Scientist: The target is tRNA(Phe) 7-((3-amino-3-carboxypropyl)-4-demethylwyosine(37)-N(4))-methyltransferase from Methanocaldococcus jannaschii. The site spans helices, strands and loops, and the binder is a 91-residue minibinder.

Target sequence: MGFLEDKKRTLMNLELAIREGLVDEEIIPILNKINEIDNYYTTSSCIGRVGIMEIPKDKNPKLYSRWLGKWHHYASYDELFNALKNKKEGYIVFVMNSPILHIACKDIESAKKMLELAIHSGLKASSIKSISDKRVIVEILTTYKVDTPIGEDGEIFVDNNYLKFLLDYSNSKLKRAREILMRWANRLDELKK

Starting binder: MELSQDDKEFLAELFLELYENDDRDEYPPFGSGRDVDPDDEISDEESLVNHLFAFLGGYFSYEHGLLVPNAEARAAAEEVAEIARDRLDRE

Computed backbone of the complex, before any changes:
Amino acid sequence: MGFLEDKKRTLMNLELAIREGLVDEEIIPILNKINEIDNYYTTSSCIGRVGIMEIPKDKNPKLYSRWLGKWHHYASYDELFNALKNKKEGYIVFVMNSPILHIACKDIESAKKMLELAIHSGLKASSIKSISDKRVIVEILTTYKVDTPIGEDGEIFVDNNYLKFLLDYSNSKLKRAREILMRWANRLDELKK
Amino acid sequence: MELSQDDKEFLAELFLELYENDDRDEYPPFGSGRDVDPDDEISDEESLVNHLFAFLGGYFSYEHGLLVPNAEARAAAEEVAEIARDRLDRE
């Protein structure tokens, strides 16, 4: 199956995911800009988030972790403290994940151009994630992240003032990361033939 | 669309193998444009169903050329998710 055929199928599925509410509204215009360029199509995305994750000590965290709270908006103190009421067992970790996109590129040259644009726009954790006969996947990402253990097994080891600071810091970095993402998005037309 | 029990079990197993082995990028139907958050974990029930909705949509479009309507893909995802969750809980 050729790259263009895969792109057409992927774009049809993207439209269905948008209708199902699975795609962050703020990222859709960026997806549309990328997908308008023949050598690229998007495969997954997130506008970034803040959350509190509970991670098991004895099991695979990819399969058995759970969100006590997960917010694709700048979370409030009330949201933070309400989420912590649900803690039970495992490591309790405060998380901020930067915006992320995965972009299928037709070939290595297309991947290099996308990667160079992203890095020069400030998305400095961007990389080539995989290379196959069918496509090259580029991951678009900033260096901003928070991954801070705050407790375990129902006990929080930091005081409320630190939690508020952690949230304020994380919201500020998420906002900056989204601004950097928009800077890159505004330059996507440079990749058109 | 109606999936046999054997089909649901095959798809649950395939999904979990790709997910556990971190092989998702190498299999185009997985993450095929029914676009989910690539950092989202599947331990949460809603997240598991959303990942399977995306996976099954991609699977049918890539392997069978079928664009499955959202309601049917969602129903199939819920059925396959039950099998996938049941296997995860046994481990």
């Amino acid at each position: 199956m050729g790259f263009l055929e895969d792109k057409k199928r992927t774009l049809m599925n993207l439209e269905l995911a948008i209708r199902e509410g699975l795609v962050d509204e703020e990222i859709i215009p960026i997806l549309n800009k990328i997908n308008e360029i023949d050598n690229y199509y998007t495969t997954s995305s997130c506008i970034g988030r803040v959350g509190i994750m509970e991670i098991p000590k004895d099991k695979n965290p990819k399969l058995y972790s759970r969100w006590l709270g997960k917010w694709h908006h700048y979370a409030s103190y009330d949201e933070l403290f309400n989420a912590l009421k649900n803690k039970k067992e495992g490591y309790i970790v405060f998380v901020m994940n930067s915006p992320i996109l995965h972009i299928a590129c037709k070939d290595i040259e297309s991947a290099k151009k996308m990667l160079e644009l992203a890095i020069h726009s400030g998305l400095k954790a961007s990389s080539i994630k995989s290379i196959s006969d069918k496509r090259v996947i580029v991951e678009i990402l900033t260096t901003y992240k928070v991954d801070t253990p705050i407790g375990e097994d129902g006990e929080i080891f930091v005081d409320n003032n630190y939690l508020k600071f952690l949230l304020d810091y994380s919201n500020s970095k998420l906002k900056r990361a989204r601004e950097i993402l928009m800077r890159w998005a505004n330059r996507l037309d440079e990749l058109k033939k | 669309m109606e999936l046999s029990q054997d089909d649901k079990e095959f798809l649950a197993e395939l999904f979990l193998e790709l997910y556990e082995n971190d092989d998702r990028d190498e299999y185009p139907p997985f993450g095929s444009g029914r676009d989910v958050d690539p950092d989202d974990e599947i331990s949460d029930e809603e997240s598991l169903v959303n990942h399977l909705f995306a996976f099954l949509g991609g699977y049918f479009s890539y392997e069978h050329g079928l664009l499955v309507p959202n309601a049917e893909a969602r129903a199939a995802a819920e059925e396959v998710a039950e099998i996938a969750r049941d296997r995860l809980d046994r481990e």

Colleague: Every structure and binding effect here comes from a computer model, not from measurement.

Scientist: The first round changes the binder by R34→K/D39→S/D40→E. What happens?

Colleague: The modelled interaction gets much weaker, so the start remains the running best. These loop residues originally all meet the target: R34 lies against N13 and L16, D39's backbone hydrogen-bonds to R49, and D40 forms salt bridges with R49 and K70. The variant cannot be placed reliably, so no single change can be blamed.

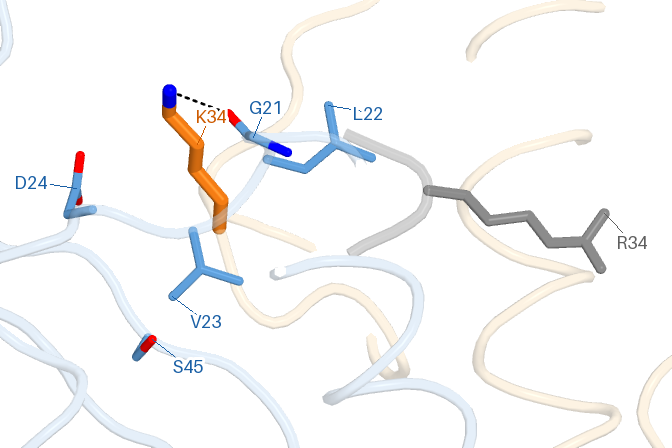
R34→K near target L22, D24 and S45, with the old binder overlaid on the new pose; the old side chain is gray, the new one orange and target residues blue. In every panel, a dashed line is a polar contact in that particular model; some don't hold up in repeat predictions, and the text doesn't count them.

Scientist: What about D89→E, in the third helix?

Colleague: It is predicted to be harmless, but offers no gain and is not kept. D89 only grazes target Y64, and the longer glutamate finds no lasting partner, so probably little is at stake.

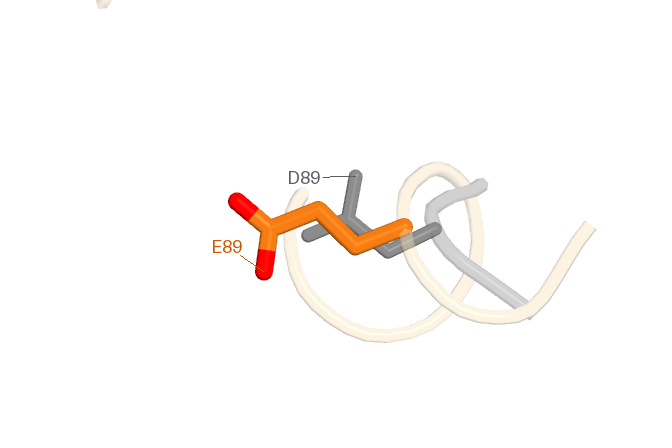
D89→E, with no target residue close enough to draw.

Scientist: And Y19→F/R34→K/F53→R?

Colleague: That set is predicted to be very harmful and is dropped. Beforehand, Y19 in the first helix rests on target K62 and L63, and F53 in the second on target E20 and L22. Swapping an aromatic ring for a charge beside leucine could be costly, but there is no trustworthy new pose to check. R34→K is also present again.

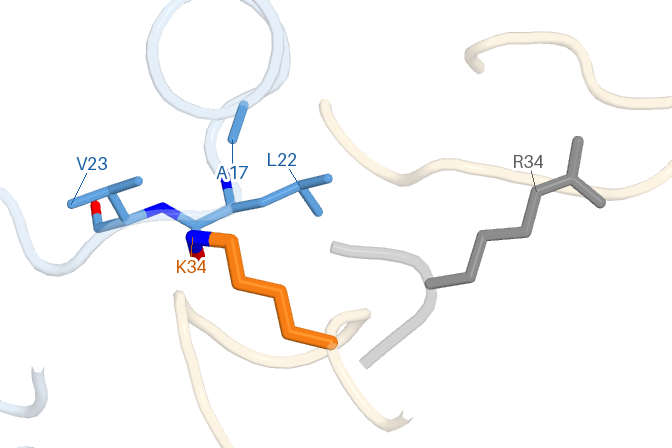
R34→K near target A17, L22 and V23, with the old binder overlaid on the new pose.

Scientist: How does D39→S/D44→S/R85→F fare?

Colleague: The modelled interaction gets much stronger, making this the running best. In the third helix, R85 hardly reaches target L63, whereas F85 packs against L63 and Y64, a natural setting for an aromatic ring. In the loop, S44 gains a backbone hydrogen bond with target K62, while S39 loses the one to target R49. The new packing and backbone pairing may both help, but their shares cannot be separated.

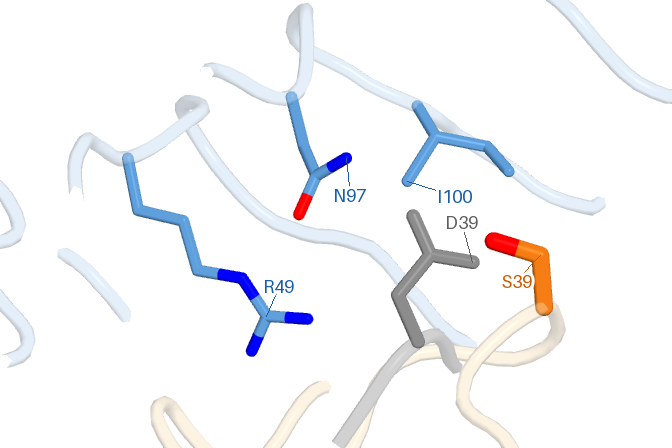
D39→S with target R49, N97 and I100.

Scientist: On that background, what does Y62→Q do?

Colleague: It is predicted to be helpful and is carried forward. At this second-helix position, glutamine keeps tyrosine's contacts with target D6, R9 and T10 and adds a hydrogen bond to R135. Binder G57 also gains a backbone bond to target N13. A slimmer, flexible side chain may simply fit better than the ring; the extra bonds need not be the cause.

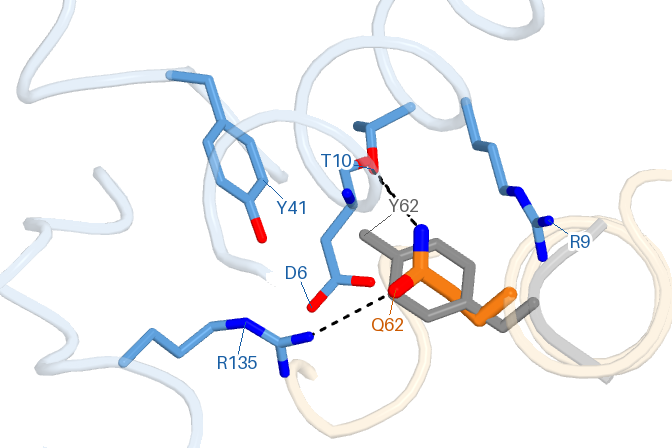
Y62→Q with target D6, R9, T10 and R135.

Scientist: Next is R34→P/D40→E/Q62→L.

Colleague: The modelled interaction is essentially unchanged, and the running best stands. P34 gives up a salt bridge with target D24 but contacts K70 and H72. E40 retains the bridges to target R49 and K70 and hydrogen-bonds to W67. L62 sheds glutamine's side-chain hydrogen bonds while resting against target D6 and R9. Gains and losses may cancel, or each may be small.

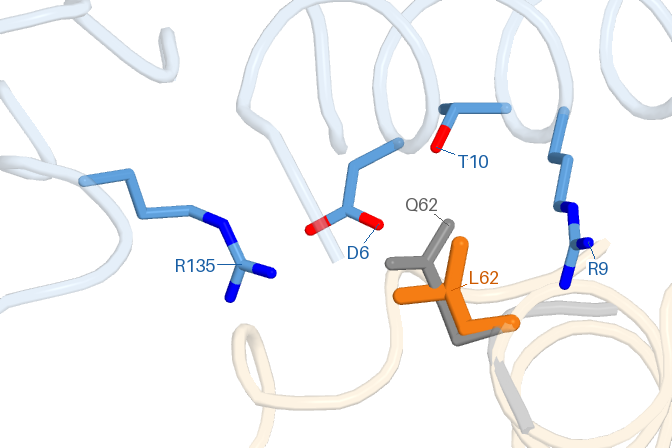
Q62→L with target D6, R9, T10 and R135.

Scientist: What comes of S43→L alone?

Colleague: A much weaker modelled interaction, so serine stays. In the loop, S43 pairs its backbone with target K62 and S65. Leucine preserves those bonds and adds packing against target M53, S65 and W67, but the binder shifts, and its D25 and E26 lose contacts with target H102 and R135. The added bulk seems to make local contacts at the expense of the wider fit.

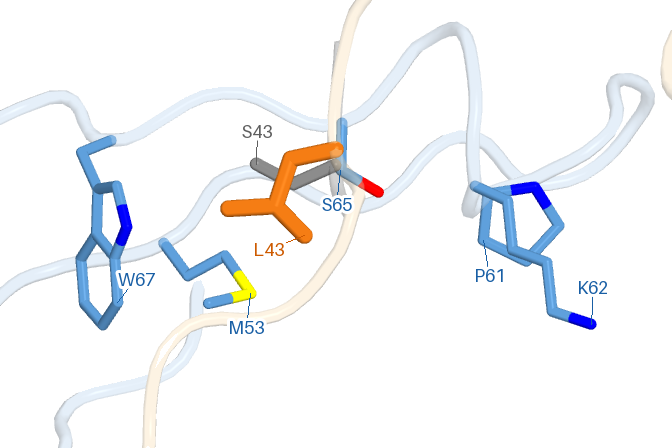
S43→L with target M53, K62, S65 and W67.

Scientist: And I42→R/L48→W?

Colleague: The pair is predicted to be very harmful and is set aside. Loop residue 42 leaves target K62 for M53, I55 and a salt bridge with D147. In the second helix, W48 lies against target K62 and L63, where leucine made scant contact. The binder moves, however, breaking links from its D22 to target K129 and from its D25 to target T43 and H102. Accommodating larger side chains may again be the cost.

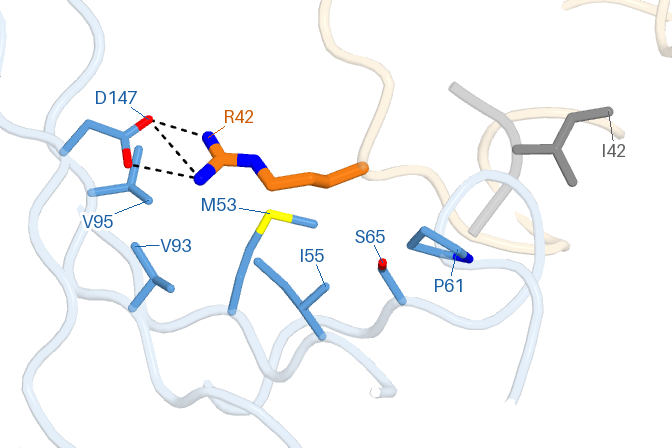
I42→R near target M53, I55 and D147, with the old binder overlaid on the new pose.

Scientist: What does the round with S39→N/D40→E/E91→Q give?

Colleague: No real difference in the modelled interaction, so nothing is adopted. N39 keeps the contacts serine now has with target R49 and N97 and adds I100, and E40 again reaches target W67. Residue 91, at the binder's end, stays peripheral. Other loop contacts rearrange without evident net benefit.

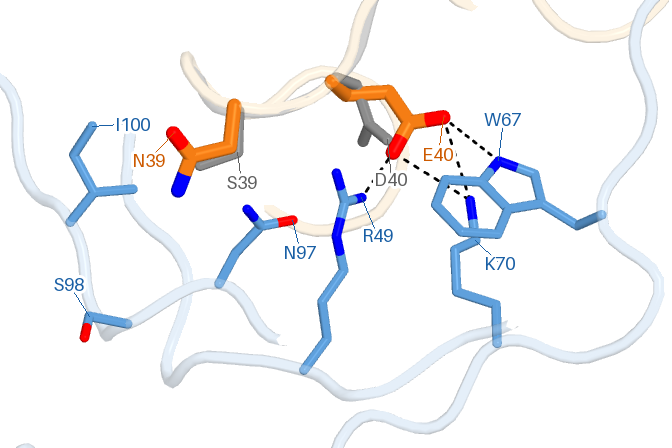
S39→N/D40→E with target R49, W67, K70, N97 and I100.

Scientist: How about I42→P/E63→V/V68→L?

Colleague: The modelled interaction weakens sharply, leaving the running best in place. P42 largely loses the packing against target K62, and loop residue 68 loses its contacts with target N13. Position 63, in the second helix, has little contact either way. The binder shifts, and its D22 and D25 again lose partners. Proline may restrict the loop unfavorably, though this round does not isolate it.

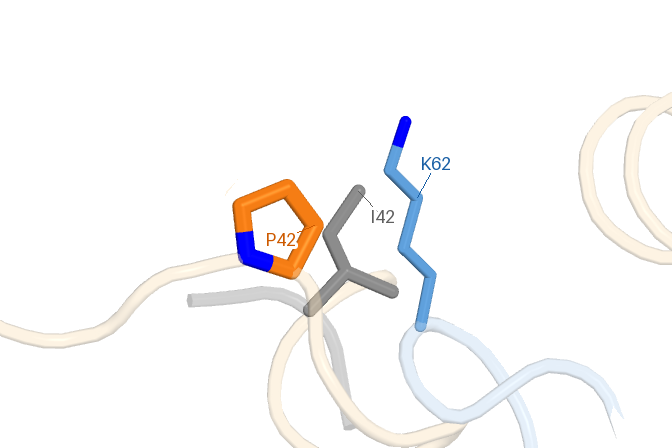
I42→P with target K62.

Scientist: What about D40→E/Q62→L, leaving R34 as it is?

Colleague: This is predicted to be slightly helpful and becomes the running best. The longer E40 keeps both salt bridges, lies along target R49 and hydrogen-bonds to W67. L62 retains packing against target D6 and a backbone bond to R9, suggesting that glutamine's side-chain bonds are dispensable. Neither change earns the credit alone. The earlier version with R34→P only broke even, hinting at a small preference for arginine.

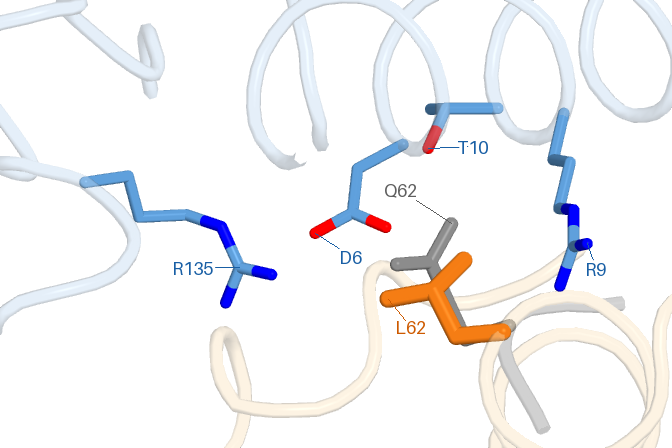
Q62→L beside target D6, R9, T10 and R135.

Scientist: From there, what does F30→A/R34→K do?

Colleague: It makes the modelled interaction much weaker and is discarded. In the running best, loop residue F30 covers target N13, L16, A17 and L22, while R34 pairs with target D24 and rests on H72. The variant has no dependable pose, but alanine could hardly cover that mostly nonpolar patch. Every set containing R34→K has fared badly, so lysine is suspect, though never tested alone.

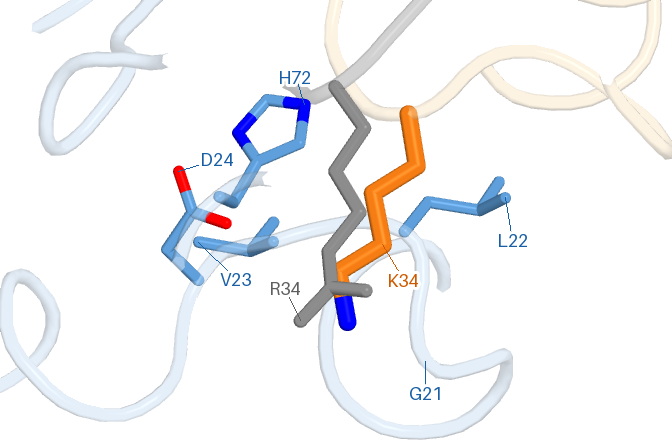
R34→K with target L22, D24 and H72.

Scientist: And D37→K?

Colleague: That change is predicted to be very harmful, so aspartate stays. D37, in the loop, sits against target C46 and forms a salt bridge with R49. Lysine would bring a positive charge toward that arginine. Repulsion is a reasonable inference, although the new arrangement is too uncertain to confirm it.

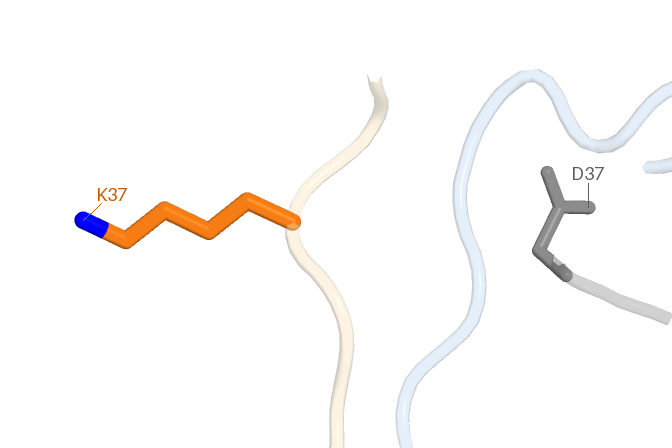
D37→K, with the old binder overlaid on the new pose and no target residue close enough to draw.

Scientist: What happens with F30→H/S43→L?

Colleague: The modelled interaction gets far weaker, and neither change is kept. The more polar H30 has no stable contact with the patch phenylalanine covered. L43 packs against target S65, R66 and W67, while binder Y19, E20 and D22 lose contacts. Since S43→L was already damaging alone, histidine's share is unclear.

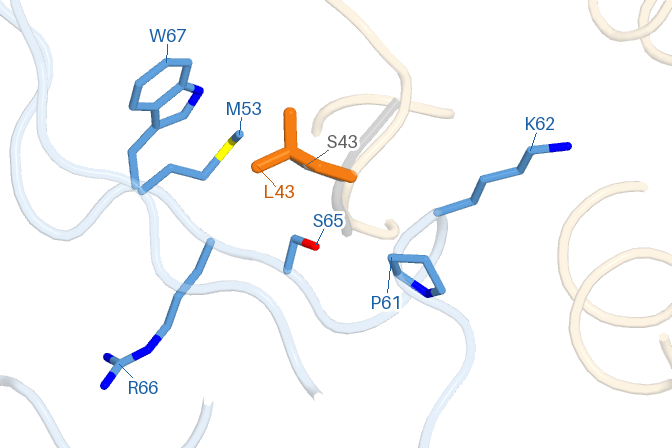
S43→L with target M53, K62, S65, R66 and W67.

Scientist: Which design comes out best overall?

Colleague: The one carrying D39→S/D40→E/D44→S/Y62→L/R85→F, with a much stronger modelled interaction than the start. Its sequence is: MELSQDDKEFLAELFLELYENDDRDEYPPFGSGRDVDPSEEISSEESLVNHLFAFLGGYFSLEHGLLVPNAEARAAAEEVAEIAFDRLDRE

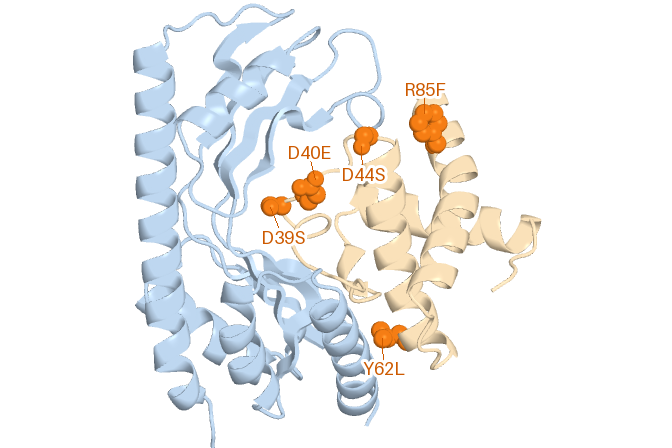
The final complex, with the target pale blue, the binder pale orange and side chains that differ from the start as orange spheres.

Scientist: So what does this target want from a binder?

Colleague: The predictions favor an acidic loop facing the target's basic residues: binder D37 and E40 at target R49, D35 and E40 at K70, and D22 at K129, with binder D25 hydrogen-bonding to target T43 and H102. They also favor aromatic rings on nonpolar patches, with F30 over target L16, A17 and L22, and F85 over L63 and Y64. Serines at binder 43 and 44 suit backbone pairing with target K62, position 62 takes glutamine or leucine over tyrosine, and arginine is the safer choice at 34.

They argue against lysine at binder 37 and leucine at 43. Less certainly, because those changes came in groups, they disfavor lysine at 34 and replacing F30 or I42. Extra local contacts appear to be a poor trade when the rest of the loop is displaced.